Designing a minibinder against a Prunus ankyrin repeat protein

The binder covers a stretch of helices and loops on an ankyrin repeat family protein from Prunus. This surface mixes aromatic and aliphatic side chains with polar and charged ones.

Target sequence, possibly one domain of the protein: MDHSADQTENAVDQEAATDNTVLTRGMDLDVFDAAKEGKTDVLKRRHHLHQILTPTKNTVLHIYIAFASTPNYVEPEKEALRPPSIVKEILQMWPALLSQKNESGETALHIAARHGRADIVELLIKTAKAGRPQDLENGPTSSIAAWQMLIRETNNEKDTALHFAVRFNHFRVVEILTREDPDFSYSANDAGETPLYLAAERKYGVLFL

Starting binder, 69 residues: MSPVERALSGLDPETRRYARRAMGPNPDRPLALRRAIVAVIDFAPDKEPRRRAVAELEELLREAEEAER

Here is the predicted structure of the unmutated complex.
């Protein structure tokens, strides 16, 4: 008896949701709010949350990092409420979010780099270095490590996170990315810009020499 | 139409929805405007409407920050 019959039964669902929820074409505002505020106790109660996207394919991780990067007047006192700890908790629940791209081709690392959140950049790379659980057993000795793939990932305009860090003048993020992957030769994006070219325009060139 | 709603008016409906939710009930406060700017920068799909909305929201933010002084 073939157990693959279940897959043929659910092949019909290629529209939006067949579950007839309020999230037929996008992320429910309650989910958006929970992601924005980092309310992981609320988020963990939702099944398949990693598949709930904004219309531009942003995940709860994209949303949290974007809003956690908003300047605040008061920082949380508890370490468990700091943005890197909340990012870690989200990734523990849904590890695939680490590499998932939105419609612009951006990963969580791109968003953290654009906003200069060095603390989140460090956590994302640390998470990628620790990410050899059984759900990633397809090639433990591949030629490119998972964390190198994360750093080297490009968006739809061929920007890496390093392109963003240099473009937006985030020295700490530039230092982290170049330290973590010093041998990578970064390519030009679609505008013909390498991170080194951008750094020369912004007097960052010494960091690459 | 309020200055904030005018600033958002050229954006797609979904981005406007997320920006309004991020701002909350008091859109004249600097934190609310910063959250709207984040929503537009990170979630708006089209470059030109995004750029225009950010510029207008940044002007409103400047005005709100001056008013608090």
């Amino acid at each position: 008896m073939d157990h693959s019959a279940d897959q043929t039964e659910n092949a019909v669902d290629q529209e939006a949701a067949t579950d007839n929820t309020v999230l037929t074409r996008g992320m429910d505002l309650d989910v958006f709010d929970a992601a924005k505020e980092g309310k992981t106790d609320v988020l963990k109660r939702r099944h398949h949350l990693h598949q709930i996207l904004t219309p531009t394919k942003n995940t709860v991780l994209h949303i949290y990092i974007a809003f956690a990067s908003t300047p605040n007047y008061v920082e949380p006192e508890k370490e468990a409420l700091r943005p890197p700890s909340i990012v870690k908790e989200i990734l523990q629940m849904w590890p695939a979010l680490l590499s998932q791209k939105n419609e612009s081709g951006e990963t969580a690392l791109h968003i953290a780099a654009r906003h200069g959140r060095a603390d989140i950049v460090e956590l994302l790379i640390k998470t990628a270095k620790a990410g050899r659980p059984q759900d990633l057993e397809n090639g433990p000795t591949s030629s490119i490590a998972a964390w190198q793939m994360l750093i080297r990932e490009t968006n739809n305009e061929k920007d890496t996170a390093l392109h963003f860090a240099v473009r937006f003048n985030h020295f700490r993020v530039v230092e982290i990315l170049t330290r973590e992957d010093p041998d990578f030769s970064y390519s030009a994006n679609d505008a013909g810009e390498t991170p080194l070219y951008l750094a020369a325009e912004r007097k960052y060139g010494v960091l690459f020499l | 139409m309020s200055p904030v709603e005018r600033a958002l008016s050229g954006l797609d409906p979904e981005t406007r929805r997320y920006a309004r939710r991020a701002m909350g009930p008091n859109p004249d406060r600097p934190l609310a405007l910063r959250r709207a700017i984040v929503a537009v920068i990170d979630f708006a799909p089209d470059k030109e409407p995004r750029r225009r909305a950010v510029a207008e929201l940044e002007e409103l933010l400047r005005e709100a920050e001056e008013a608090e002084r």

Binder helix 2 lies against target L29, F32, D33 and P55, while helix 3 reaches target I63, A66, F67, R114 and H115. Nothing here is measured in a lab: every structure and outcome comes from computational prediction. Each variant mutates the binder and is compared with the parent sequence, the best design up to that point.

A39L+D42Y gives a large predicted gain and becomes the parent sequence. Both sites are in helix 3. Where A39 only grazes target F67, leucine rests against target F32 and F67. Tyrosine at 42 gives up the aspartate's salt bridge to target R114, but keeps the hydrogen bond to H115 and lies against A66, I111, R114 and H115. A ring that adds nonpolar contact while retaining a polar tip plausibly suits this mixed patch, though the two mutations cannot be separated here.

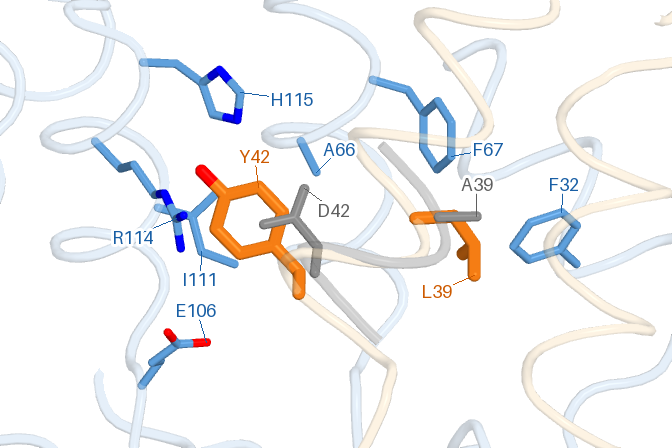
D42Y and A39L near target F32, F67, R114 and H115, with old side chains gray, new ones orange and target residues blue. Dashes in these pictures mark polar contacts in a single prediction; a bond that most other predictions lack is treated as absent in the text.

Y18L+L31Q is strongly disfavored by the calculation. In helix 2, Y18 hydrogen-bonds to the backbone of target M27 and contacts F32, T54 and P55; leucine loses all of these and touches only target L23. Position 31 in helix 3 meets target Y73 either way, so the missing tyrosine is the likelier cause.

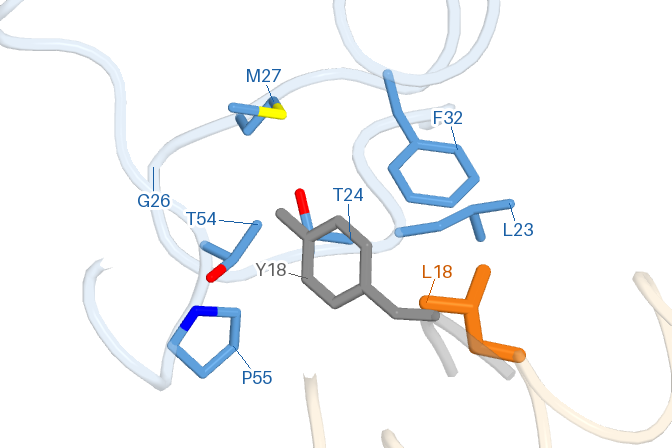
Y18L with target L23, M27, F32, T54 and P55.

E14L+L39A comes out ahead in the prediction, and both mutations carry forward. Position 14 in helix 2 still meets target P55, now with a nonpolar side chain that may better suit the proline ring. Restoring A39 removes the leucine's contacts, while binder F43 gains one with target F32 and binder K47 loses its salt bridge to target E157. The improvement evidently does not require L39.

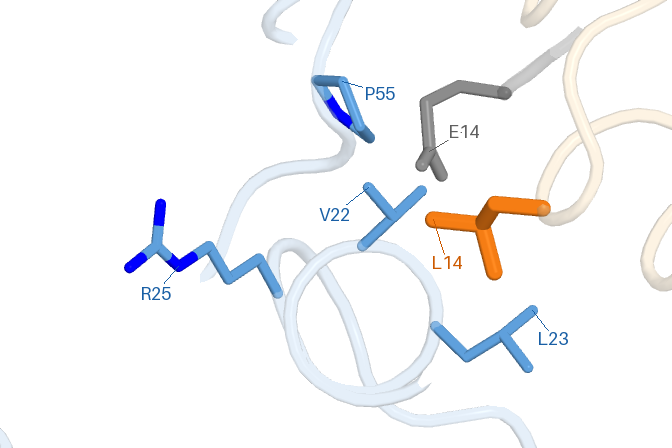
E14L with target V22, L23, R25 and P55.

Y42A+A44L brings a large predicted loss. Alanine at 42 cannot reach target A66, I111 or H115, and loop position 44 merely brushes target T56 before and after. The binder settles differently, with its L14 leaving target P55 and its F43 leaving target N58 and I63. Removing the ring probably costs it an anchor.

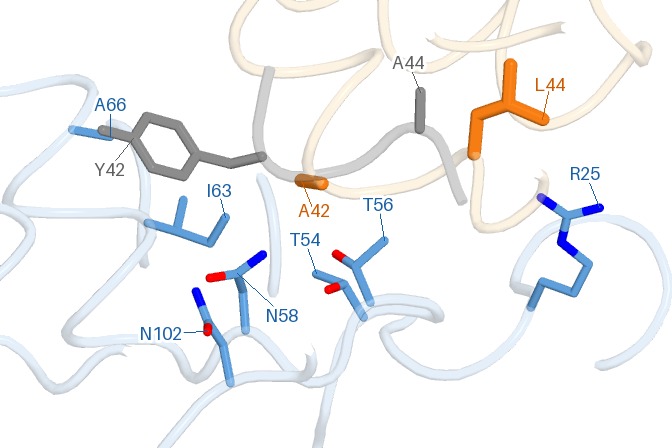
Y42A and A44L with target T54, T56, N58, I63 and A66.

With V38A, predicted affinity decreases. In helix 3, valine touches target A66, F67 and T70, whereas alanine keeps only F67. Contacts from binder R21 to target L29 and from binder Y42 to target H115 also disappear. This site appears to need more nonpolar bulk than a methyl group.

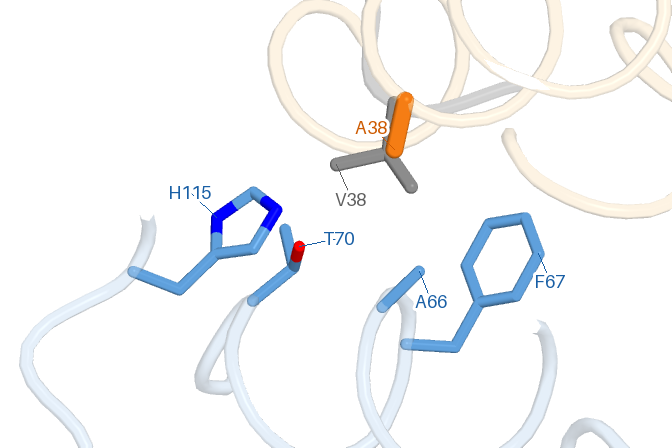
V38A with target A66, F67, T70 and H115.

For L14I+E65S, the predicted effect is negative. Isoleucine contacts target P55 just as leucine does, and serine in helix 4 loses only a glancing approach to target Y73. Binder P25 and R35 actually gain contacts with that tyrosine, so the contacts do not explain the result.

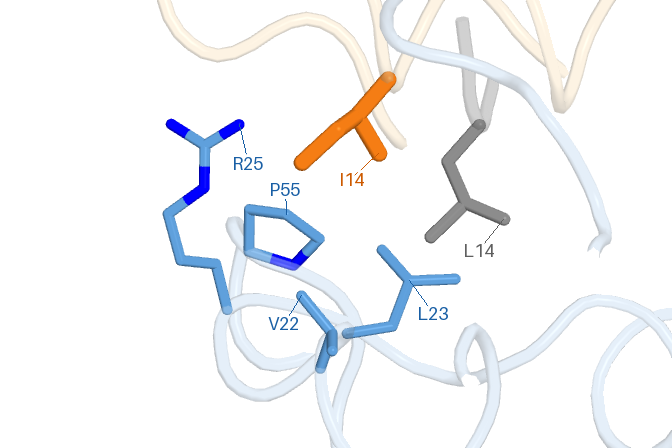
L14I with target V22, L23, R25 and P55.

Y42I comes out far behind in the prediction. The backbone at 42 still hydrogen-bonds to target T56 and N58, but the side chain reaches only N58 and A66, losing I111 and the hydrogen bond to H115. Binder F43 also loses target N58 and F67. This single mutation suggests that being hydrophobic is not enough here, and that tyrosine's length, ring or hydroxyl matters.

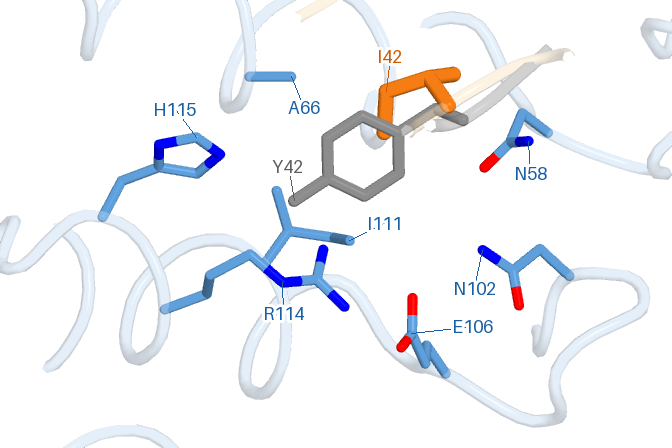
Y42I with target N58, A66, I111, R114 and H115.

I41D is favored by the calculation and joins the parent sequence. In helix 3, isoleucine simply leans against target R114, while aspartate forms a salt bridge with it. Binder Y18 also picks up target T54, and binder L31 target N72. The likely benefit is charge pairing: the arginine regains the acidic partner it lost with D42Y, and the tyrosine stays.

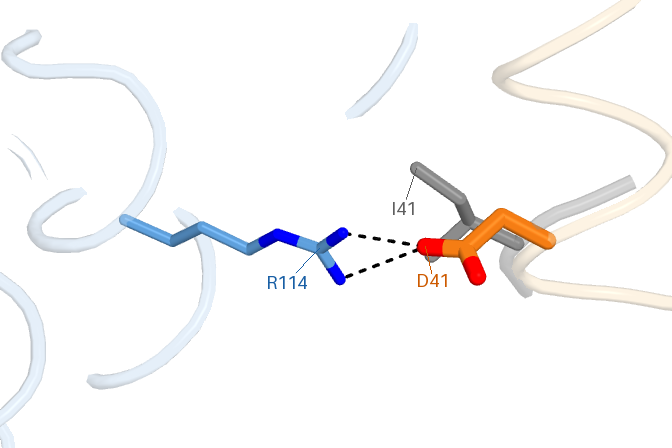
I41D with target R114.

With Y18H+Y42L, predicted affinity decreases sharply. Histidine keeps target L29 and F32 but loses T54 and the hydrogen bond to the M27 backbone. Leucine contacts target N58, I63, A66 and F67 while giving up I111 and H115, and the binder moves on the surface. Both tyrosine hydrogen bonds vanish together, so either mutation could be responsible.

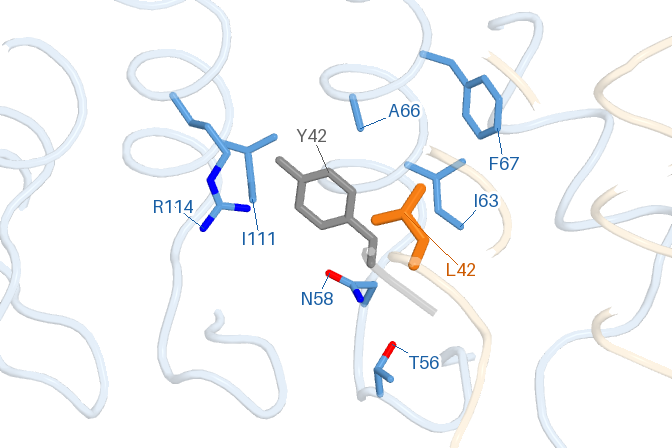
Y42L with target N58, I63, A66, F67 and I111.

Y18F+P45T produces a predicted loss. Phenylalanine lies against target D28, L29 and F32, but has no hydroxyl for the M27 backbone and no longer meets T54. Threonine at loop position 45 gains target P55, while binder F43 loses target N58 and F67. The hydroxyl at 18 may matter, though replacing a proline could also loosen the loop.

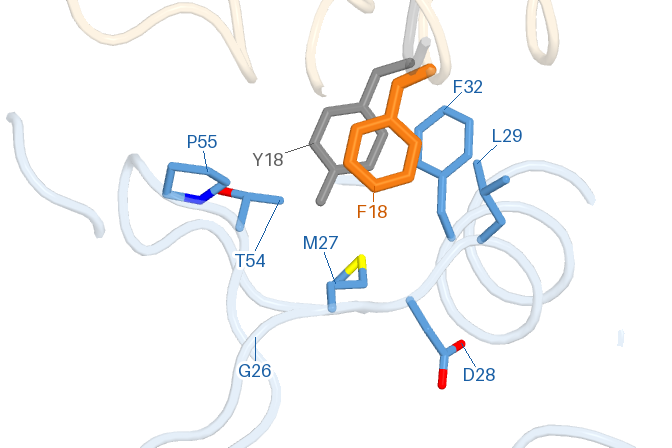
Y18F with target M27, D28, L29, F32 and T54.

The predicted effect of L14W+R34L is strongly negative. Tryptophan loses the leucine's contact with target P55 and finds no lasting replacement. In helix 3, R34 skims target T70, P71 and N72, whereas leucine sits more firmly against T70 and P71. Tryptophan may be too bulky for its site, but its effect is not isolated.

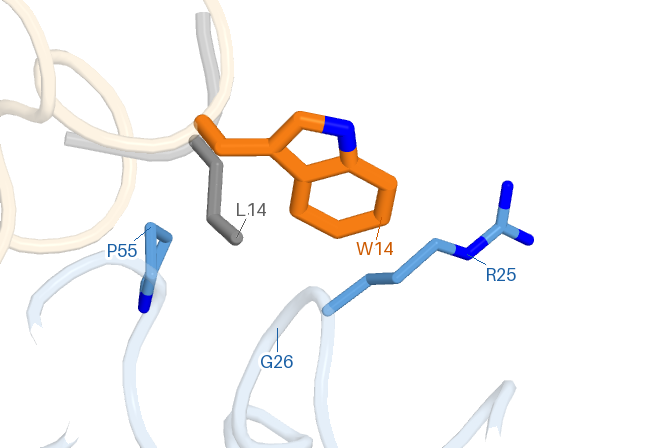
L14W with target R25, G26 and P55.

R34F+A39I is heavily disfavored by the calculation. In the parent sequence, these helix 3 residues only graze the target, R34 at the T70 loop and A39 at F67. The variant cannot be placed on the target with confidence, so there are no reliable new contacts to explain the loss.

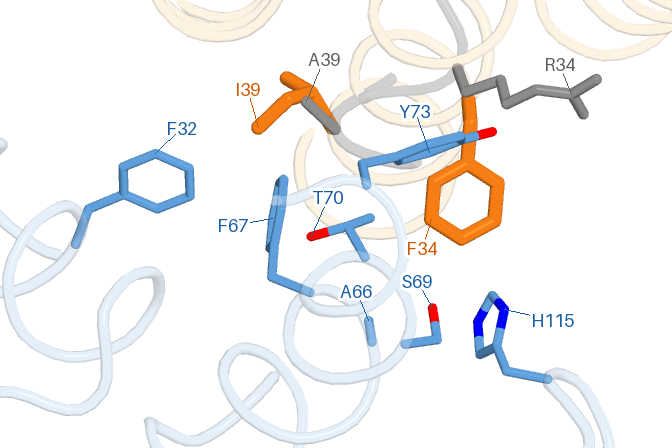
R34F and A39I with target F32, F67, T70 and Y73.

A39V+F43Q comes out behind in the prediction. Valine adds contact with target F32 and F67. However, F43 in helix 3 sits among target F32, T54, N58, I63 and F67, and glutamine trades all of them for P55. The binder repositions, and its L14, R17 and Y18 each lose a contact. Vacating this largely hydrophobic pocket probably outweighs anything valine adds.

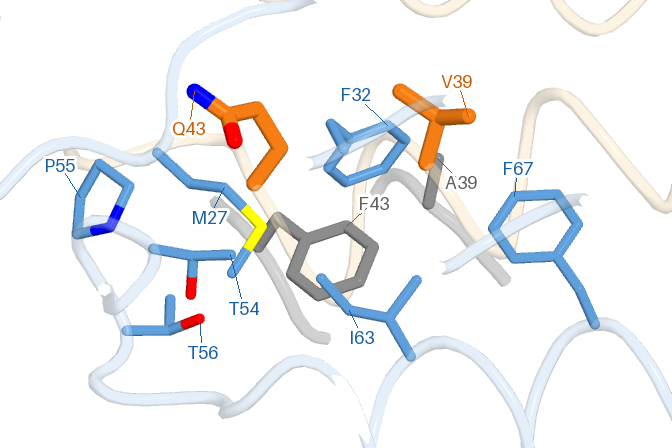
F43Q and A39V with target F32, T54, P55, I63 and F67.

For R21S+Y42L, the outcome is a predicted loss. In helix 2, serine replaces the arginine's salt bridge to target D33 with a hydrogen bond and loses target L29. Leucine at 42 again gives up target I111 and H115, and the binder again sits differently. This fits a preference for tyrosine at 42, but leaves the value of R21 uncertain.

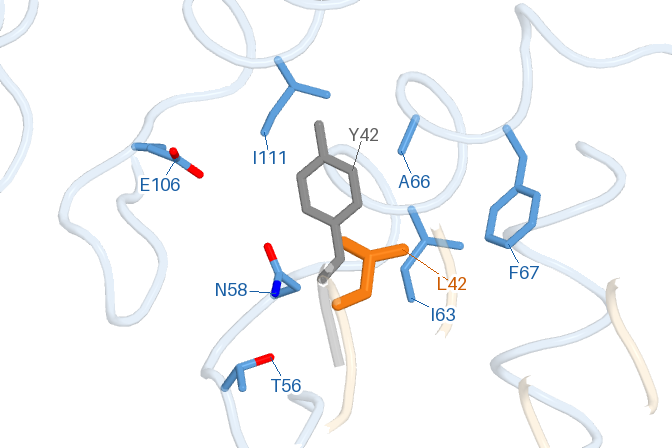
Y42L with target N58, I63, A66, F67 and I111.

With V38I+R50Q, predicted affinity increases, and the variant becomes the parent sequence. Isoleucine meets the same target residues as valine, A66 and F67, while position 50 in helix 4 has no persistent target contact in either form. Binder Y42 gains a hydrogen bond to target R114, and binder R21 reaches target F32. A snugger fit at 38 would agree with the V38A result, though R50Q may contribute indirectly.

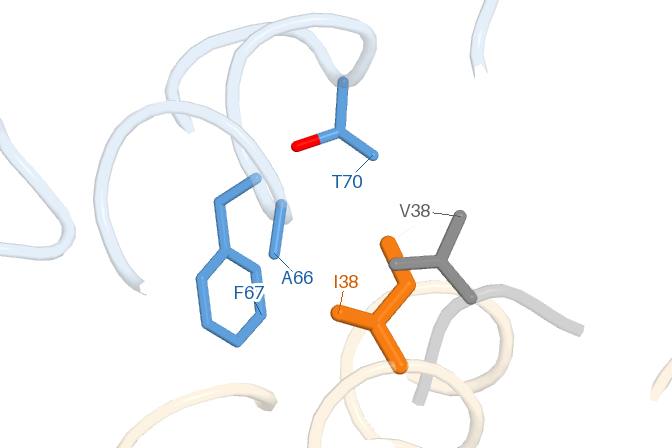
V38I with target A66, F67 and T70.

F43Y is disfavored by the calculation. Tyrosine keeps target F32 and T54, adds P55 and hydrogen-bonds to the M27 backbone, but leaves N58, I63 and F67. Binder L14, R17 and Y18 each lose a contact as well. The hydroxyl seems to draw the ring out of its pocket, so a new hydrogen bond need not be an improvement.

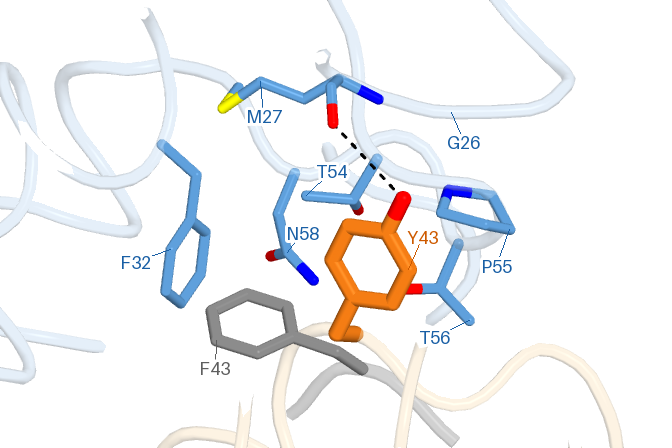
F43Y with target M27, F32, T54, P55 and N58.

L31Y+Y42V falls far behind in the prediction. Tyrosine at 31 firms up light contacts with target P71 and Y73. Valine at 42 touches target N58 and I63 but loses A66, I111 and the hydrogen bonds to R114 and H115, while binder F43 loses target N58 and F67. The resemblance to Y42I points to position 42 as the main cause.

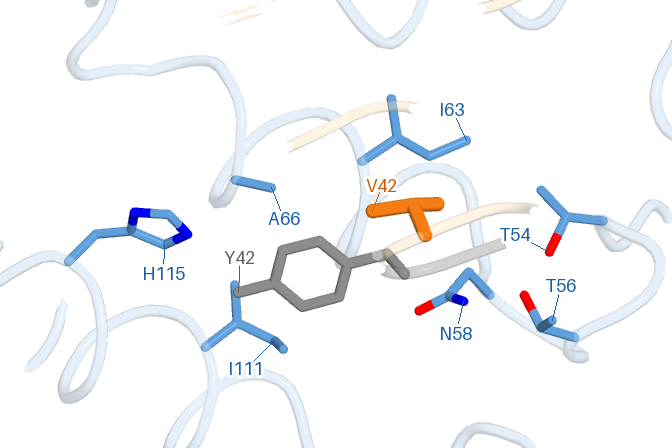
Y42V with target N58, I63, A66, I111 and H115.

The best design overall carries E14L+V38I+I41D+D42Y+R50Q. It comes out far ahead of the starting binder in the prediction, and its interface is modelled with confidence.

Final binder: MSPVERALSGLDPLTRRYARRAMGPNPDRPLALRRAIIAVDYFAPDKEPQRRAVAELEELLREAEEAER

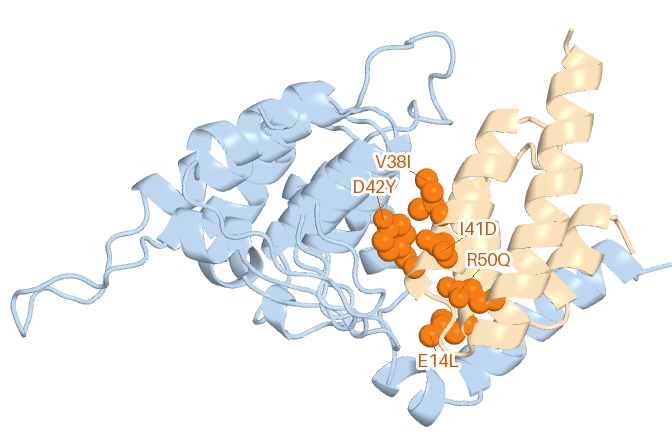
The whole final complex, with the target pale blue, the binder pale orange and side chains that differ from the start as orange spheres.

The predictions favor a binder whose interface is carried by three aromatic residues. Position 42 prefers tyrosine, which lies against target A66 and I111 and hydrogen-bonds to R114 and H115. Position 43 prefers phenylalanine in the pocket around target F32, I63 and F67. Position 18 appears to prefer tyrosine reaching the target M27 backbone, although it is never mutated alone.

Around these, the calculation favors aspartate at 41 opposite target R114 and a branched hydrophobic residue at 38 against target A66 and F67. With less certainty, it supports leucine at 14 beside target P55 and arginine at 21 paired with target D33, while alanine suffices at 39. The choices to avoid, according to the predictions, are aliphatic side chains at 42, polar groups at 43 and alanine at 38. Replacing Y18 or adding large aromatics at 14 or 34 also calls for caution, though that evidence comes only from paired mutations.